User: The target is the archaeal addiction module toxin RelE.

Target sequence: MLNKVLETETFSHLFNTLEREEKEWIKKIIGQLQEDSNVGKPLRFKWFREKKFGGKRLYYLIYEKSGTVLLVAFGAKKEQQKIISHILQNKERYKKIVEN

Starting nanobody, numbered sequentially like the target: QLQLVETGGGLVKPGGSLRLSCVVSGFINDVAHLAWVRQAPGKELEWVSDISVNFDVPYYADSVKGRFTISTDNAKNTLYLQMSSLKPEDTAVYYCARLIPGSPNEYDYWGQGTQVTVSS

Folding the sequences together gives this model.
Amino acid sequence: MLNKVLETETFSHLFNTLEREEKEWIKKIIGQLQEDSNVGKPLRFKWFREKKFGGKRLYYLIYEKSGTVLLVAFGAKKEQQKIISHILQNKERYKKIVEN
Amino acid sequence: QLQLVETGGGLVKPGGSLRLSCVVSGFINDVAHLAWVRQAPGKELEWVSDISVNFDVPYYADSVKGRFTISTDNAKNTLYLQMSSLKPEDTAVYYCARLIPGSPNEYDYWGQGTQVTVSS
Repeated sequence: MLNKVLETETFSHLFNTLEREEKEWIKKIIGQLQEDSNVGKPLRFKWFREKKFGGKRLYYLIYEKSGTVLLVAFGAKKEQQKIISHILQNKERYKKIVEN
Repeated sequence: QLQLVETGGGLVKPGGSLRLSCVVSGFINDVAHLAWVRQAPGKELEWVSDISVNFDVPYYADSVKGRFTISTDNAKNTLYLQMSSLKPEDTAVYYCARLIPGSPNEYDYWGQGTQVTVSS
């Protein structure tokens, strides 16, 4: 069963600002995530993962119960702790949106 | 204010084809996913298809997979539903809707709908 890959409003706006090569890579990763949500490296939790593209990382959340992957951020390594903190602060909000 | 307007509905014989259009206007930068949702007479709303606008990735209900094709033309801010091999059970009002960002099945903006009738 294929996973549905969704995105936050913030990610959608960010995507429109990315370089063509970055957009094409993200689309490739989406294809992988549709087939296997365990792609990428877990960030302390199995449900919070990253995938590296040069000096940047794609960040996404896994909701196995609903078969959903939520794209949440794409940014430089130096921004990682800020991104992680923001996502964890909003974890329950995202869960409610995705599973409700 | 986001607005969605559907066109292209009509009467068609079984086995026929029809293309629905949904013109999107207003604050279109807030749109990540657009959907087609239908309601047959006396029935609940049924999700038909949606598409990621940024990624051009479509999703289909099992009942329409292989017969319907969802697409976008971003230059025209238009969502399409190409329907082929139409069946009487496809008879419904078809709505264009915006998925709430991050939601797999909740919608916050709806068009007025367009009637599709598949009948001999």

Reply: All structures and binding effects here are predictions, as none of these binders has been made or tested.

User: What does the binder mutation S103K do?

Reply: It is predicted to impair binding, so the starting design remains the reference. Ser103 in CDR3 grazes target Leu6 and Ile97. With lysine, the binder cannot be reliably placed, perhaps because a long, charged side chain suits these hydrophobic neighbors poorly.

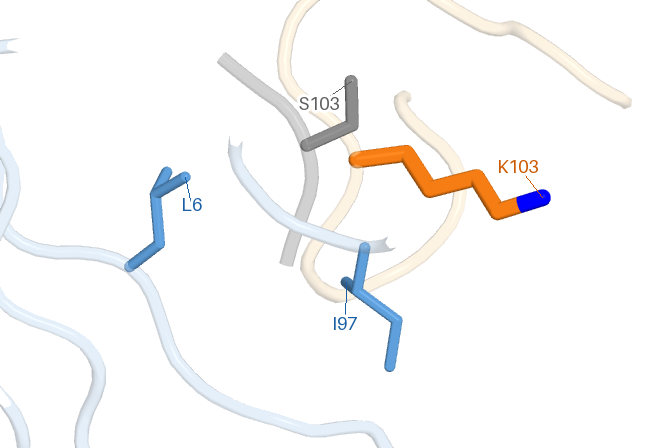
S103K, with the old side chain in gray, the new one in orange, and target Leu6 and Ile97 in blue. These views use one predicted model apiece and draw its polar contacts as dashes; the text follows the consensus of the predictions, so the two can differ.

User: And H33Q?

Reply: This variant is predicted to bind far more tightly and becomes the reference. His33 in CDR1 rests against target Leu6, whereas glutamine only brushes target Lys4 and Leu6. These lighter contacts do not explain the gain.

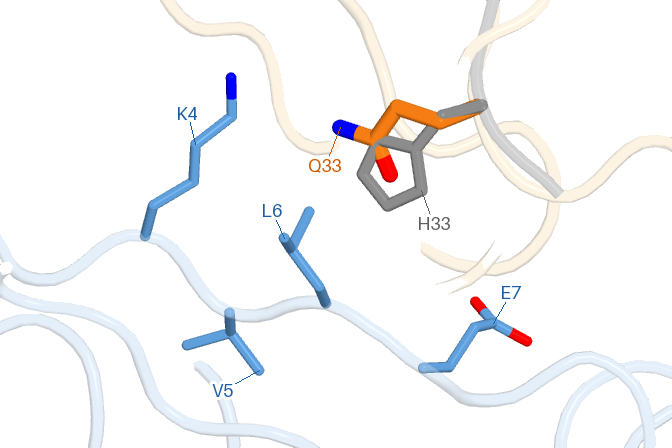
H33Q beside target Lys4, Val5, Leu6 and Glu7.

User: What about D50W, G102I and N105Y together?

Reply: They are predicted to be very damaging. In the reference, Asp50 forms a salt bridge with target Lys4, Gly102 makes a backbone-to-backbone hydrogen bond with target Glu7, and Asn105 skims target Asn100. The variant yields no dependable complex; lost charge pairing or added bulk could be responsible.

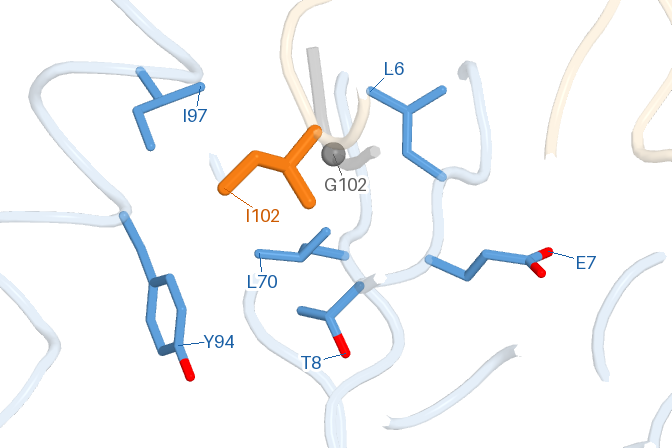
G102I among target Leu6, Glu7, Leu70 and Ile97.

User: How does A32L fare?

Reply: It is a much poorer predicted binder. Ala32 in CDR1 lies against target Glu7, where a larger hydrophobic group may fit badly, though the variant's modelled position is too uncertain to confirm this.

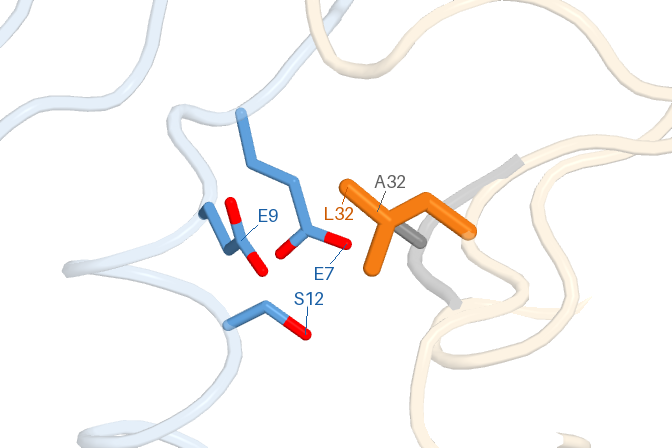
A32L near target Glu7, Glu9 and Ser12.

User: And F55I, G102N and P104W?

Reply: The combination is predicted to impair binding severely. Phe55 in CDR2 nestles against target Glu7, Phe15, Ile30 and Leu71, while Pro104 in CDR3 meets target Leu6 and Val98. Replacing both glycine and proline may reshape CDR3, but no trustworthy arrangement emerges, and no single mutation can be blamed.

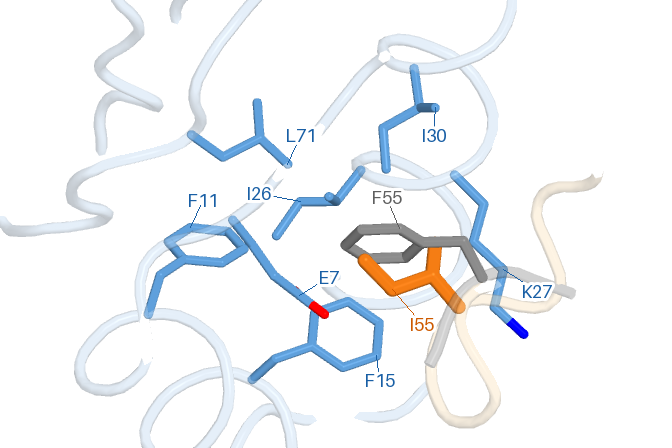
F55I facing target Phe11, Phe15, Ile30 and Leu71.

User: What happens with V57S, Y59K and P104Y?

Reply: This variant is predicted to bind far more weakly. Val57 only grazes the target, but Tyr59 lies along target Lys4 and hydrogen-bonds to target Gln34 and the Val5 backbone. The new contacts are uncertain; Lys59 might repel target Lys4, and Tyr104 might not fit where proline does.

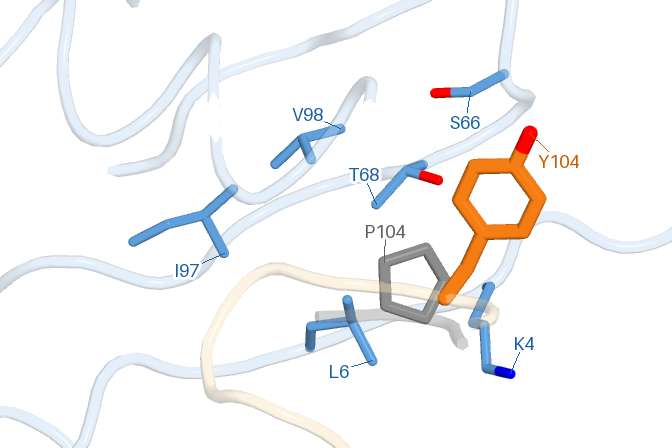
P104Y near target Lys4, Leu6, Ile97 and Val98.

User: What about N54S?

Reply: It is predicted to be highly damaging. Asn54 in CDR2 hydrogen-bonds to target Glu7 and Ser12. Serine keeps the contact with target Phe15 but loses both bonds, probably because it is too short.

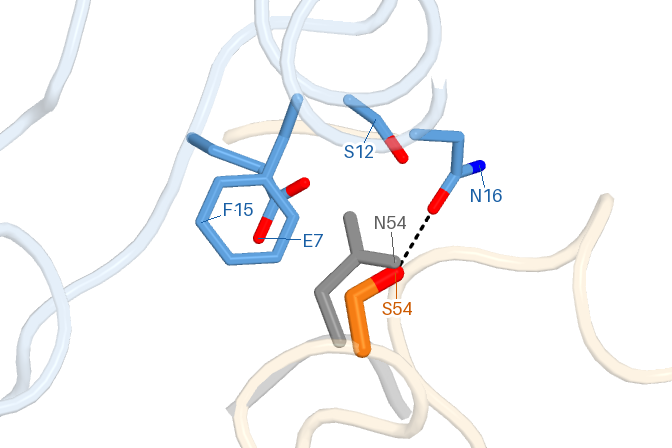
N54S beside target Glu7, Ser12 and Phe15.

User: And A32N?

Reply: It is predicted to be tolerated, with essentially no change, so the reference keeps alanine. Asn32 still rests on target Glu7, and binder Pro104 gains a backbone hydrogen bond to target Lys4. Set against leucine, this suggests that polarity or shape matters here, beyond size alone.

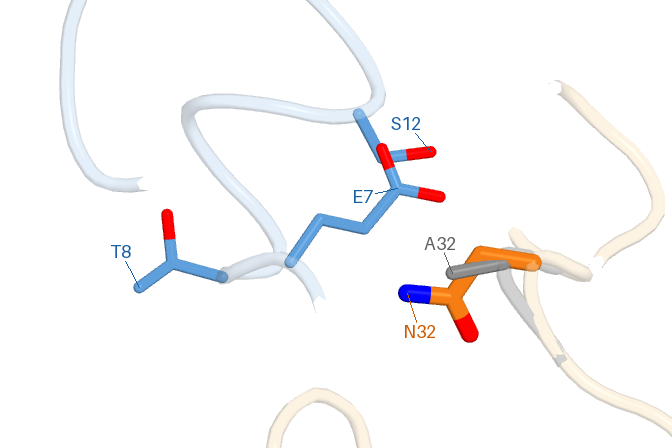
A32N near target Glu7, Thr8 and Ser12.

User: What do F55V, L99N and E106R do?

Reply: Together they are predicted to improve binding, and all three enter the reference. Glu106 in CDR3 reaches only target Asn100, whereas arginine hydrogen-bonds to the backbone of target Lys96, Ile97 and Asn100. That may outweigh the reduced packing of Val55, which keeps only target Phe15 and Ile30. Neither residue at binder position 99 makes lasting contact. Elsewhere, target Glu7 gains a backbone bond with binder Gln33 and loses its bond with binder Asn54.

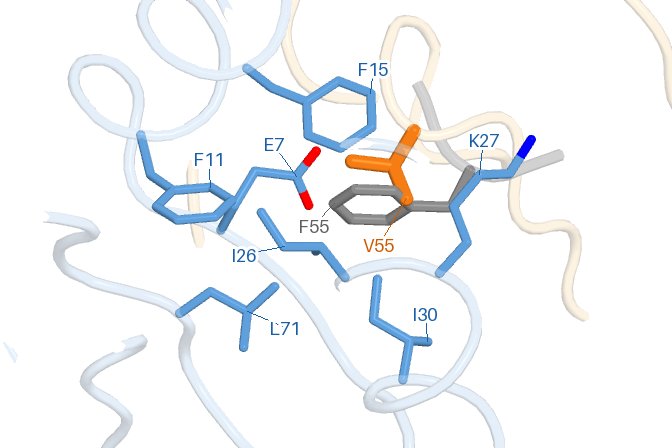
F55V facing target Glu7, Phe15, Ile30 and Leu71.

User: How about D50Y with S103M?

Reply: The pair gives a far poorer predicted binder, with no reliable placement. It removes the charge that pairs with target Lys4, along with Ser103, which in this reference hydrogen-bonds to the backbone of target Ile97. Either loss could matter.

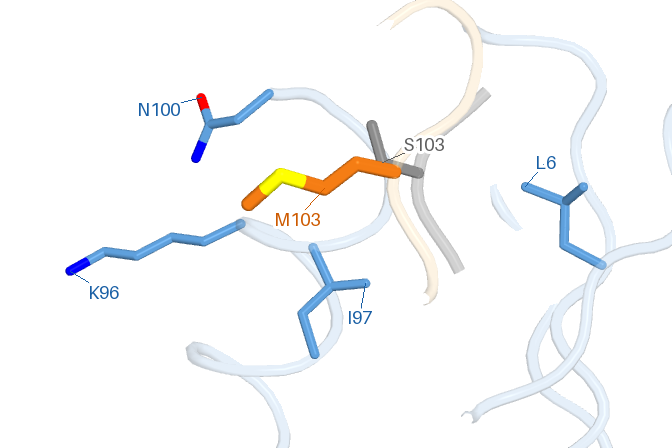
S103M near target Leu6, Lys96, Ile97 and Asn100.

User: And R106I?

Reply: This is predicted to impair binding greatly. Isoleucine's side chain cannot donate arginine's hydrogen bonds to the target backbone, a plausible reason why no convincing complex is modelled.

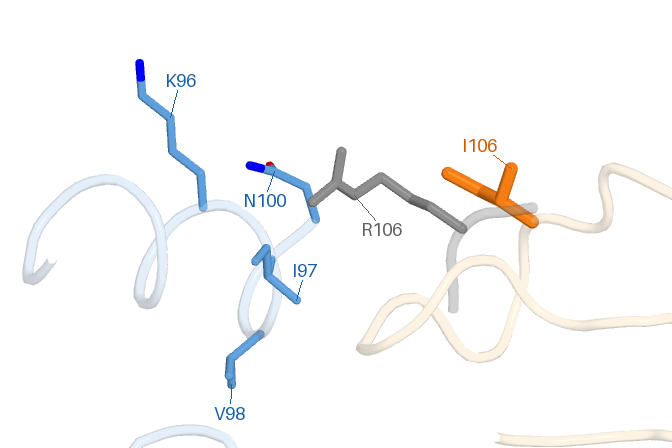
R106I beside target Lys96, Ile97, Val98 and Asn100.

User: What about Q33H, G102A and R106E?

Reply: They are predicted to be very damaging, and the binding geometry is unresolved. In this reference, Gln33 and Gly102 both hydrogen-bond to target Glu7, and those bonds may be disturbed. Glutamate also cannot replace arginine as a donor to backbone carbonyls.

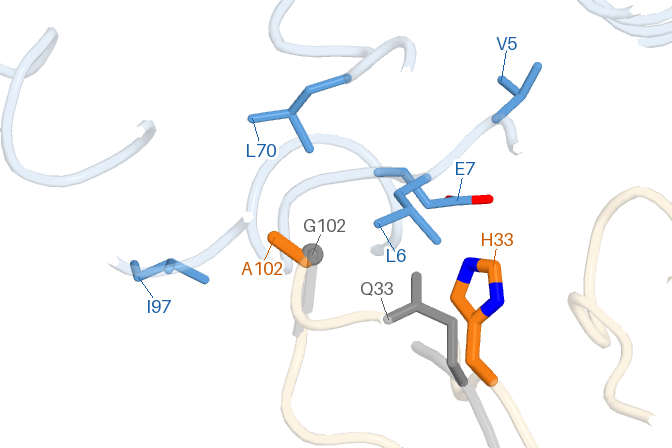
G102A and Q33H around target Val5, Leu6, Glu7 and Ile97.

User: And Q33H and G102A with V55F?

Reply: This set is predicted to be tolerated, about level with the reference, which stays. His33 loses glutamine's bonds to target Glu7, Ala102 keeps the backbone bond, and Phe55 adds contacts with target Glu7, Phe11 and Leu71. Gains and losses may cancel. The comparison casts suspicion on R106E in the previous variant, although position 55 differs too.

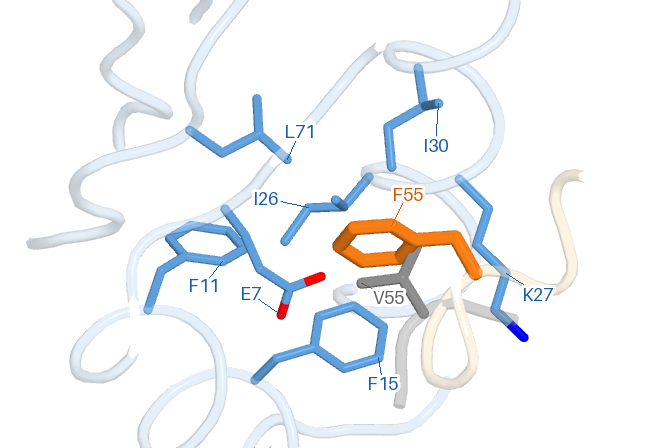
V55F among target Phe11, Phe15, Ile30 and Leu71.

User: What do V55F and N99L give?

Reply: They are predicted to be advantageous and are carried into the reference. The ring again spans target Glu7, Phe11, Phe15, Ile30 and Leu71, while Leu99 merely brushes target Lys4. Fuller hydrophobic packing is the likelier cause, though the mutations are not separated. Binder Gln33 loses its bonds to target Glu7, so these appear dispensable.

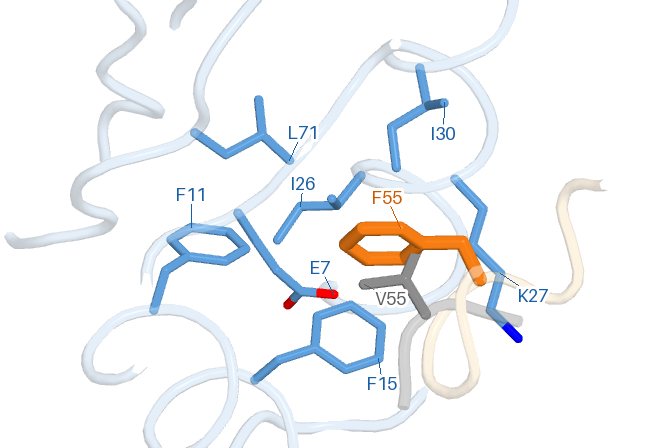
V55F facing target Glu7, Phe11, Phe15, Ile30 and Leu71.

User: How do D30N, N54L and F55W fare?

Reply: The variant is predicted to bind much more weakly. Asn30 removes a negative charge near target Glu9 and adds a hydrogen bond to target Asn16, and Trp55 keeps phenylalanine's partners. Leu54, however, loses the bonds to target Glu7 and Ser12, echoing N54S and making it the leading suspect.

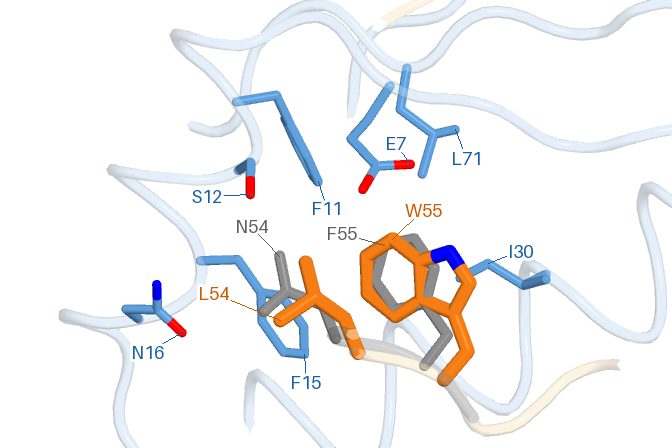
F55W and N54L near target Glu7, Ser12, Phe15 and Ile30.

User: And N29D, A32L and R106I?

Reply: This is a far poorer predicted binder. Asp29 loses asparagine's backbone hydrogen bond with target His13, Leu32 lies against target Glu7 and Ser12, and Ile106 touches target Asn100 without arginine's bonds. A32L and R106I are each predicted to be damaging alone, so the role of N29D is unclear.

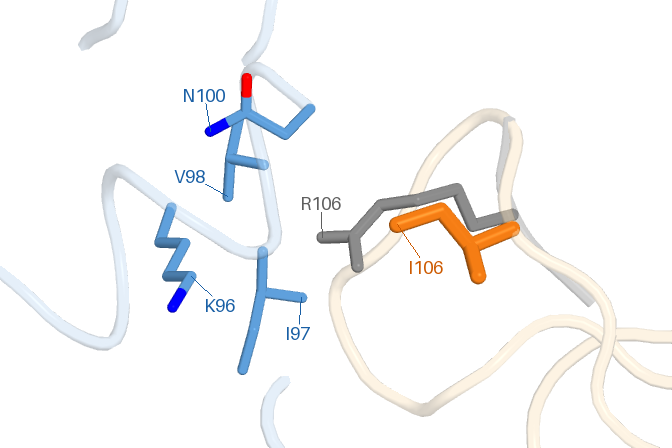
R106I near target Lys96, Ile97 and Asn100.

User: What about Y59F, S103H and R106E?

Reply: They are predicted to impair binding sharply, leaving no credible bound arrangement. Phe59 lacks tyrosine's hydrogen-bonding hydroxyl, His103 adds bulk near target Leu6 and Ile97, and Glu106 lacks arginine's donors. Any of these could contribute.

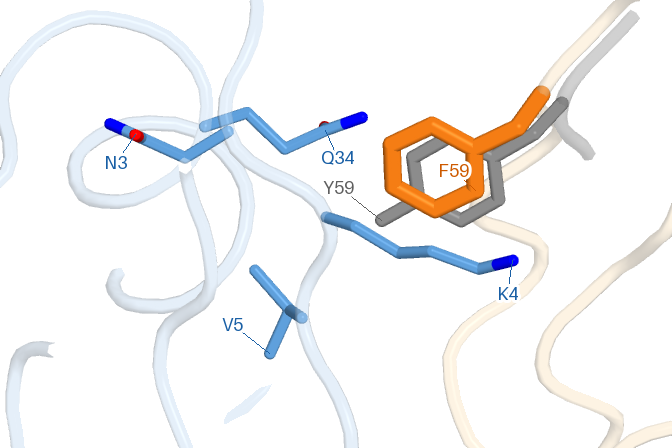
Y59F beside target Asn3, Lys4, Val5 and Gln34.

User: Which design is best overall?

Reply: The reference carrying H33Q and E106R, which is predicted to bind far more tightly than the start, with a confidently modelled interface.

Final sequence: QLQLVETGGGLVKPGGSLRLSCVVSGFINDVAQLAWVRQAPGKELEWVSDISVNFDVPYYADSVKGRFTISTDNAKNTLYLQMSSLKPEDTAVYYCARLIPGSPNRYDYWGQGTQVTVSS

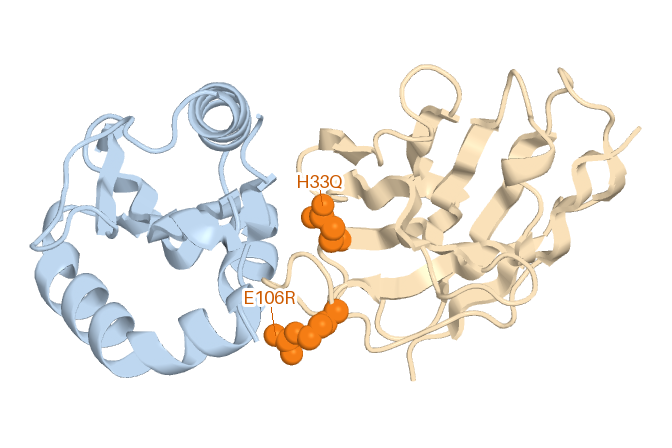
The final complex, with the target in pale blue, the binder in pale orange, and binder Gln33 and Arg106 as orange spheres.

User: What does this target want from a binder?

Reply: In CDR2, the predictions favor an aromatic Phe55 on the hydrophobic patch of target Phe11, Phe15, Ile30 and Leu71. Polar partners support it: Asn54 for target Glu7 and Ser12, acidic Asp50 for target Lys4, and Tyr59 for target Val5 and Gln34. In CDR3, they favor a small residue at 102 for backbone pairing, Pro104 against target Leu6 and Val98, and a long donor, Arg106, for the target's C-terminal backbone. In CDR1, Gln33 is preferred to histidine for unclear reasons.

They argue against leucine at 32, serine at 54, lysine at 103 and isoleucine at 106. Bulky replacements at 50, 102 and 104 and loss of Tyr59 also look unfavorable, though that evidence comes only from combined mutations.